Researcher: The target is a DUF3572 family protein from Rhizobiaceae, possibly just one domain of it, and the binder is a nanobody.

Target sequence: MNDNDRIGAEISRVMNDARNDNAPVQVNDLVAALALRFQLDALIIEQMIIDEATIGGIALEFGNRHN

Starting nanobody: QVQLVESGGGLVQAGDSLRLSCAASGRTDSIAAMAWFRQAPGKEREFVAAIMWRSGNTYYADSVRGRFTISKDNAKNTVNLRMNSLKSEDTAIYYCAAIDKRTTRGLYNPAGVSYWGQGTQVTVSS

A model of the two together, with the target as the first chain:
């Protein structure tokens, strides 16, 4: 399956947009969107987001908690 | 606050191996990555290796790829650096580093490090 490649590409696109906009990535929103789209564990997607942001120096926002 | 304590440095000969350890304590729940940086005499602190704390993915400087291995022990909150085939140019103070997930300067830049250890000396003689 190529889902990891497609998720990685989308995360990279979001990171590039955030860099260009000098704005943080809203982690909970992105995790929710990608988990639904790719039917993948939200924890795994969050790990991918944090990895990419840490490597690229992208600010992350974890937002309000409505747990 | 996160505290980092390095151990395992010493004097060895070229071709030898050495293992560094870094124990992390305190509030580690926000840590995205642990890394090793090193500073040789007269040089700036440079990236050596990193491990992403949750995913386990590893990254290496070109000068150490294939010779050094970074690993973690989640149960002990420790990060290890196994250094094989040591060369005289590996002589440096090695610093453990922790990178908070909210930090924005990237993995390879010392300015992106949130917490530093005190450093441990590695000296490689011929």
């Amino acid at each position: 399956m190529n889902d990891n490649d497609r998720i990685g590409a989308e995360i990279s696109r979001v990171m590039n947009d955030a860099r260009n906009d000098n704005a943080p990535v809203q982690v909970n929103d992105l995790v929710a969107a990608l988990a639904l789209r790719f039917q993948l564990d939200a924890l795994i997607i969050e790990q991918m987001i944090i990895d990419e942001a840490t490597i690229g120096g992208i600010a992350l926002e974890f937002g309000n908690r409505h747990n | 606050q996160v505290q980092l304590v390095e151990s395992g440095g010493g004097l060895v000969q070229a071709g030898d191996s050495l293992r560094l350890s870094c124990a992390a304590s305190g509030r580690t729940d926000s840590i995205a990555a642990m890394a090793w940086f090193r500073q040789a005499p007269g040089k700036e602190r440079e990236f050596v290796a990193a491990i992403m704390w949750r995913s386990g993915n590893t990254y290496y400087a070109d000068s150490v790829r294939g010779r050094f291995t970074i690993s973690k022990d989640n149960a002990k909150n420790t990060v290890n650096l196994r250094m094989n085939s040591l060369k005289s140019e590996d002589t440096a103070i090695y610093y453990c580093a922790a990178i908070d997930k909210r930090t924005t300067r990237g993995l390879y830049n010392p300015a992106g490090v949130s917490y530093w250890g005190q450093g441990t000396q590695v000296t490689v003689s011929s």

Where is the site?

Modeller: On a target helix and the loop after it, roughly E46 to F62, numbering each chain sequentially. The nanobody's CDR2 lies against the helix, where its S55 and N57 hydrogen-bond to target D51, while CDR3 reaches the loop. All structures and outcomes here are computed predictions, with no lab measurement behind them.

Researcher: With the starting design as our template, what does R105H in CDR3 do?

Modeller: Predicted binding is unchanged. Arginine and histidine both only graze target G57, so there seems little to gain or lose. The template stays.

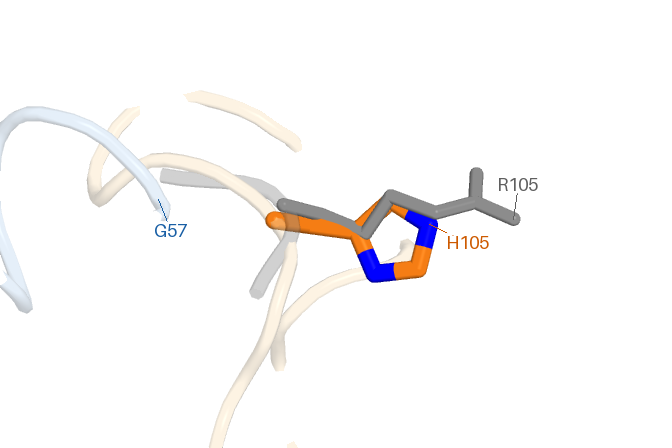
R105H near target G57, with the old side chain gray, the new one orange and target residues blue. Dashes in these pictures mark polar contacts in a single prediction; the description keeps to bonds found in a majority of the models.

Researcher: And R54Y, in CDR2?

Modeller: The modelled interaction holds about level, so the swap is not kept. Tyrosine still rests on target Q47, but arginine's salt bridge to target E46 goes, as does binder M52's contact with target I55. That charge pair appears replaceable.

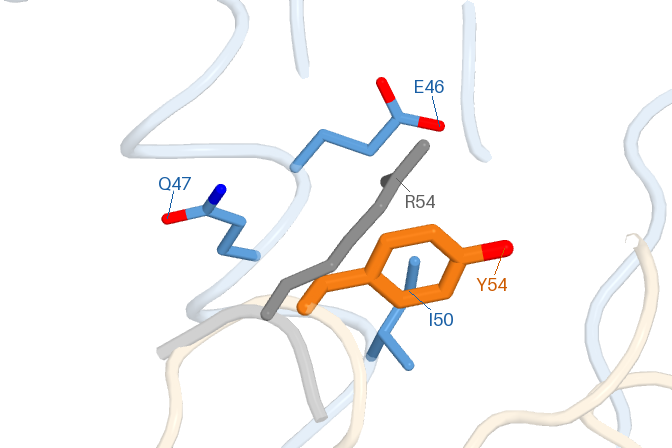
R54Y beside target E46, Q47 and I50.

Researcher: What about K101S, R105H and G106S together in CDR3?

Modeller: Predicted binding is much weaker, and the mutant has no reliable placement. In the template, K101 lies against target I50 and F62, and G106 skims target T54 through G57. Shortening one side chain while adding another may unsettle CDR3, but no single swap can be blamed.

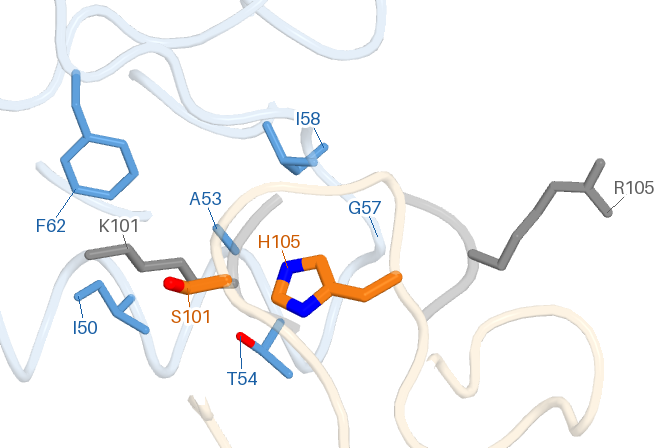
R105H and K101S overlaid on the template's pose, near target I50, G57 and F62.

Researcher: Suppose K101S and G106S come with R54Y instead?

Modeller: Again predicted binding is sharply reduced, with no trustworthy pose. R54Y and R105H were each neutral alone, so suspicion falls on the shared serine swaps, at least in this template, which we keep.

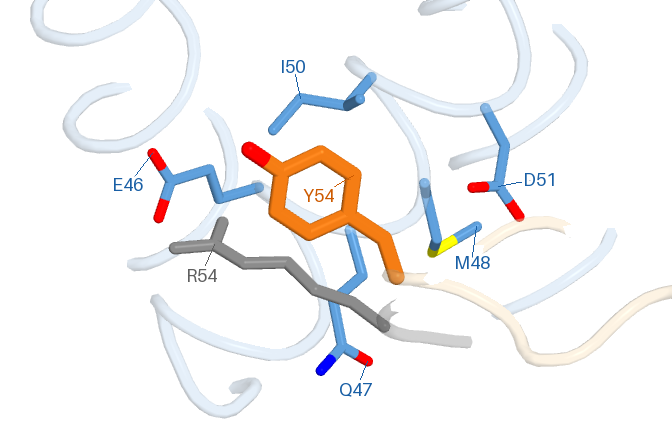
R54Y overlaid on the template's pose, near target E46, Q47 and I50.

Researcher: How does W53Q with R54Y and L107M fare?

Modeller: The modelled interaction gets stronger, and this becomes the template. Y54 gives up the salt bridge but covers both Q47 and I50 of the target, a surface suited to a broad ring. In CDR3, M107 keeps leucine's backbone hydrogen bond to target T54 and its packing on I55, though not on T54. Binder position 53 makes no lasting contact either way. Since R54Y alone was neutral, the gain apparently needs at least one companion swap.

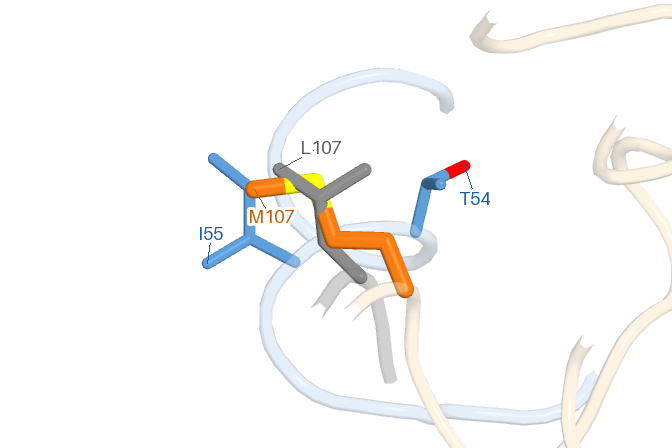
L107M against target T54 and I55.

Researcher: Then Y54I with T58A, both in CDR2?

Modeller: Predicted binding is reduced, so neither is kept. Isoleucine touches target Q47 but misses I50, while binder position 58 stays off the interface. Binder S55 gains contact with Q47, and binder R102 leaves target F62. Losing the ring's reach is a plausible cause.

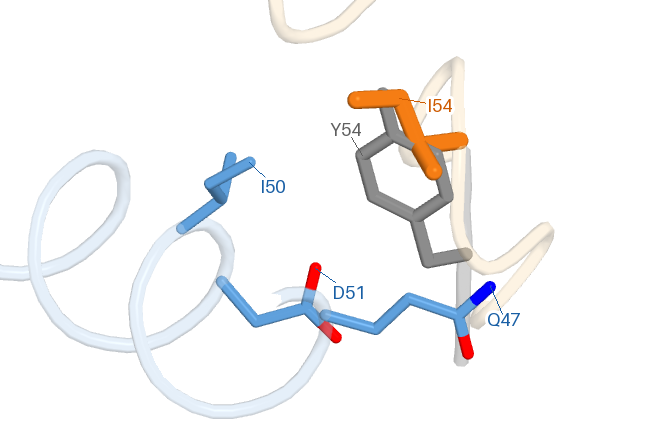
Y54I beside target Q47, I50 and D51.

Researcher: What happens with T104N and G106D in CDR3?

Modeller: Predicted binding becomes far weaker, and no dependable pose emerges. The template's T104 sits on target A59, and its G106 is close to target T54, I55 and G57. A charged aspartate may be hard to bury there, though the asparagine could also contribute. Both are dropped.

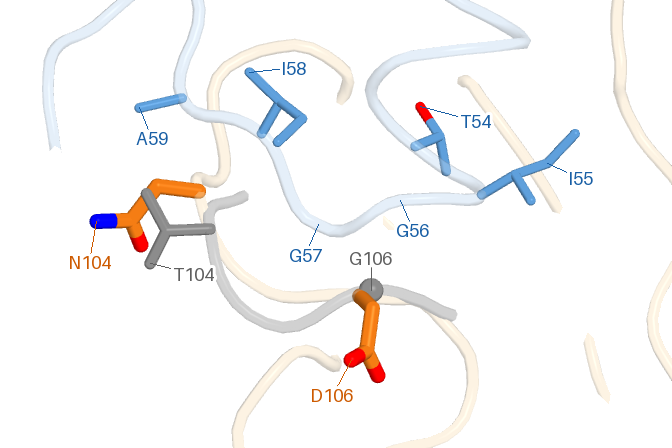
T104N and G106D along target T54 to A59.

Researcher: And G106S with N109D, in the same loop?

Modeller: Predicted binding is improved, giving a new template. Where glycine only brushed the target, the small, neutral serine hydrogen-bonds to the backbone of target I55. Helix ends often leave backbone groups available for such bonds. Binder N57 regains its bond to target D51 and M107 packs on target T54, while binder R102 and T104 lose packing on target F62 and A59. Binder position 109 has no stable contact before or after, but an indirect role remains possible.

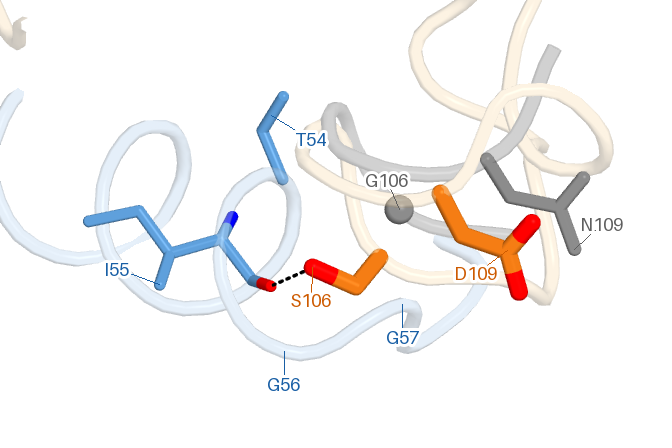
G106S and N109D, with target T54 to G57.

Researcher: How about Y54N with T104S?

Modeller: The modelled interaction gets much weaker, leaving no credible pose, so the template stands. Its Y54 packs on target Q47 and I50 and also hydrogen-bonds to Q47 through backbone, whereas T104 merely grazes target G57 and A59. A small polar asparagine probably cannot replace the ring's packing, though the swaps aren't separated.

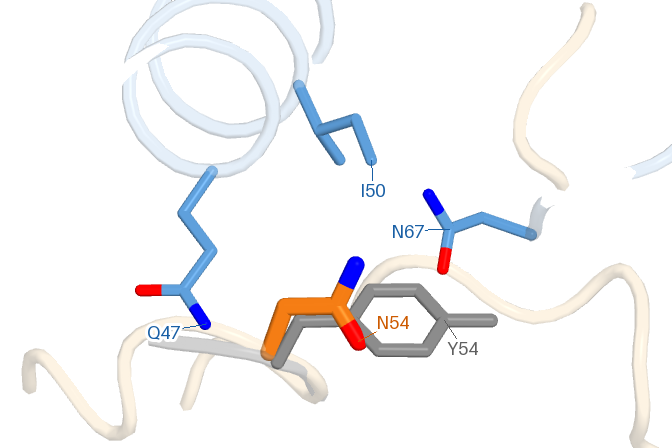
Y54N overlaid on the template's pose, near target Q47, I50 and N67.

Researcher: What of R102Y, R105S and M107R in CDR3?

Modeller: Predicted binding is greatly reduced, and the mutant cannot be placed with confidence. Both template arginines make only glancing contacts, but M107 packs on target T54 and I55. Putting a charge on that largely nonpolar patch is my likeliest suspect among the three. None carries forward.

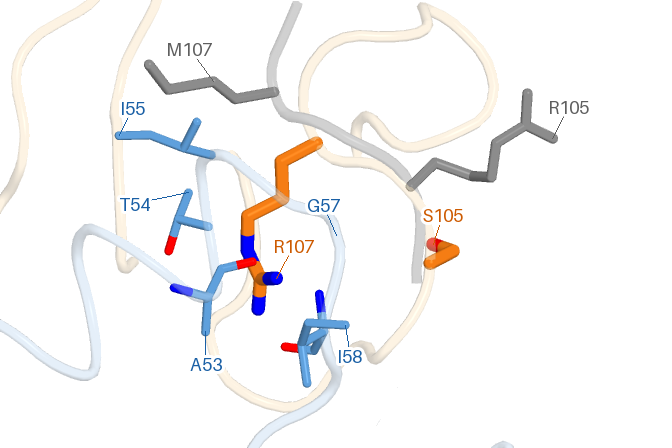
M107R and R105S overlaid on the template's pose, near target T54, I55 and G57.

Researcher: What does K101S do alone on the current template?

Modeller: Predicted binding is stronger, and the swap joins the template. Lysine lay against target F62 and N67. Serine keeps the backbone hydrogen bond to target L60 and packs on L60 itself, perhaps letting the two loops fit more snugly. The template now holds R54Y, K101S and G106S, the very set that fared so badly on the starting design. W53Q, L107M or N109D evidently changes their effect, though the contacts don't show how.

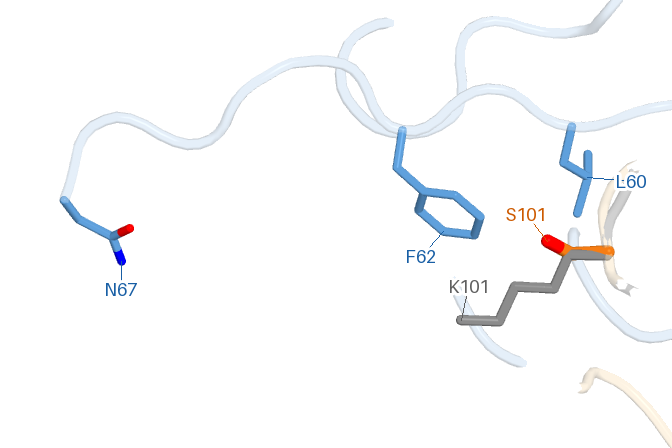
K101S near target L60, F62 and N67.

Researcher: And S55N alone, in CDR2?

Modeller: The modelled interaction gets far weaker, with no convincing pose, so serine stays. It nestles against target Q47 and hydrogen-bonds to target D51. Asparagine can donate hydrogen bonds too, but its larger amide may not fit that spacing.

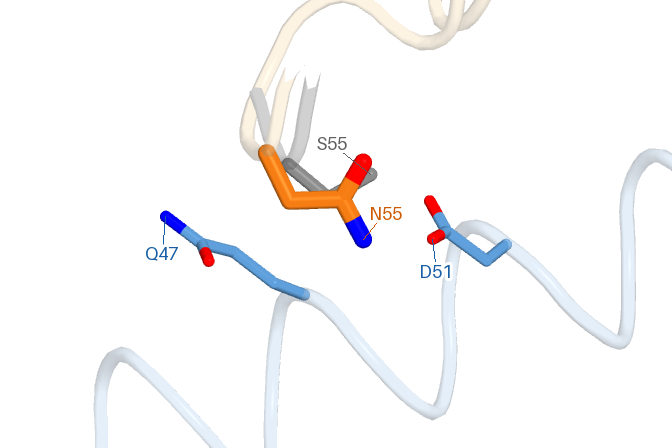
S55N overlaid on the template's pose, near target Q47 and D51.

Researcher: What about Y54N with S106G?

Modeller: Predicted binding is much weaker, and the placement becomes unreliable. The swaps remove both the ring on target Q47 and I50 and the hydroxyl that bonds to target I55, presumably loosening CDR2 and CDR3 at once. The template remains.

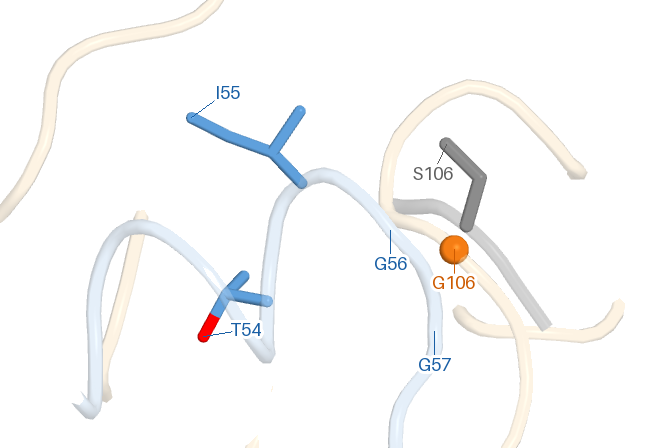
S106G beside target T54 to G57.

Researcher: And Y54S with Y108F?

Modeller: Predicted binding is steeply reduced, without a settled pose, and neither swap is kept. Y108, in CDR3, only skims target I55, so losing Y54's packing on target Q47 and I50 seems the likelier cause. The missing hydroxyl at binder position 108 could still matter.

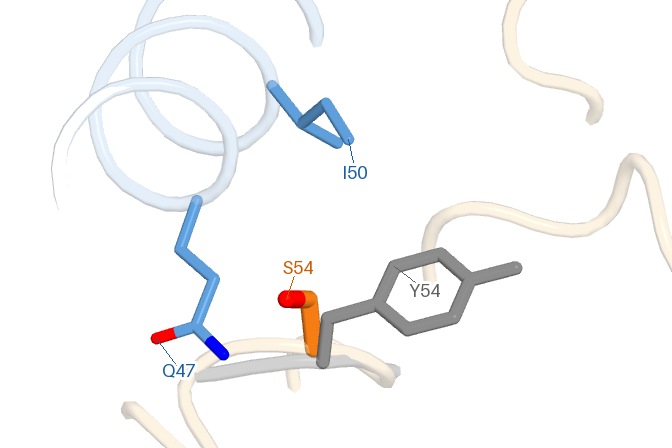
Y54S overlaid on the template's pose, near target Q47 and I50.

Researcher: How does Y54I do alongside S106G?

Modeller: The modelled interaction gets weaker, so the template stays. Isoleucine keeps contact with target Q47 but loses the hydrogen bond and I50. Glycine loses serine's bond to target I55, although binder M107 gains a backbone bond there. This mutant differs from the Y54N and S106G one only at position 54, and its milder loss suggests that nonpolar bulk helps there.

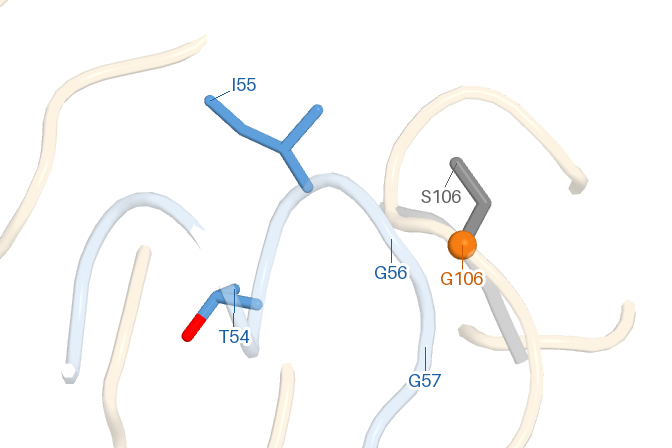
S106G next to target T54, I55, G56 and G57.

Researcher: What about Y54L, T104I and S106G?

Modeller: Predicted binding is reduced, and these are dropped too. Leucine lies on target L43, E46 and Q47, without tyrosine's hydrogen bond or its contact with I50. I104 grazes target G57 and A59 just as threonine did. Glycine again gives up the bond to target I55, and binder T103 loses its backbone bond to A59. Several losses may share the cost.

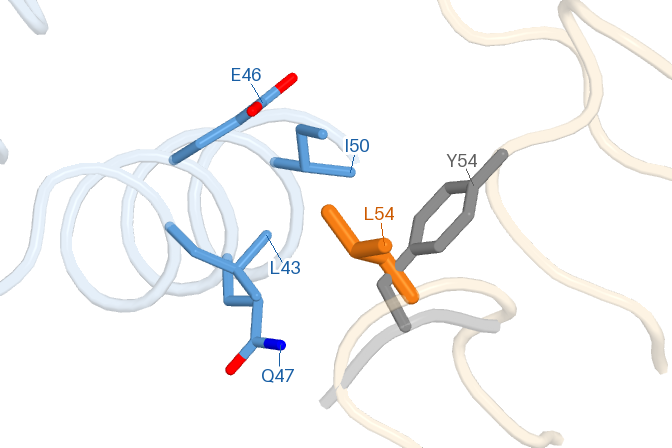
Y54L among target L43, E46, Q47 and I50.

Researcher: Which design comes out best overall?

Modeller: The template carrying W53Q, R54Y, K101S, G106S, L107M and N109D. Its predicted binding is far stronger than the starting design's, with moderate confidence in the modelled interface.

Final nanobody: QVQLVESGGGLVQAGDSLRLSCAASGRTDSIAAMAWFRQAPGKEREFVAAIMQYSGNTYYADSVRGRFTISKDNAKNTVNLRMNSLKSEDTAIYYCAAIDSRTTRSMYDPAGVSYWGQGTQVTVSS

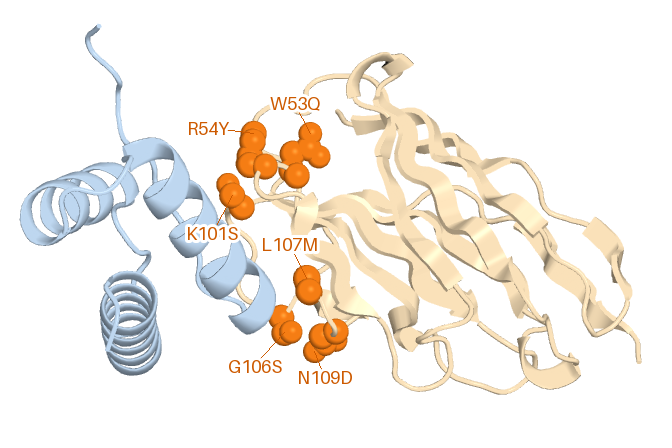
The final complex, with the target pale blue, the binder pale orange and side chains that differ from the start as orange spheres.

Researcher: So what does this target want from a binder?

Modeller: Along the helix, the predictions favor a broad side chain at binder position 54, with tyrosine covering target Q47 and I50, and hydrogen-bond donors for target D51, namely the small S55 and N57. Binder A32, M52, Y59 and M107 supply packing around target T54 and I55.

From the helix end into the loop, they favor bonds to the target's backbone: binder M107 to T54, S106 to I55, T103 to A59 and S101 to L60. Serine suits binder positions 101 and 106, but only with the other swaps in support.

They disfavor asparagine at binder position 55. Small polar residues at 54, aspartate at 106 and arginine at 107 also look best avoided, as to a lesser degree do leucine and isoleucine at 54, though each of these appeared only alongside other swaps.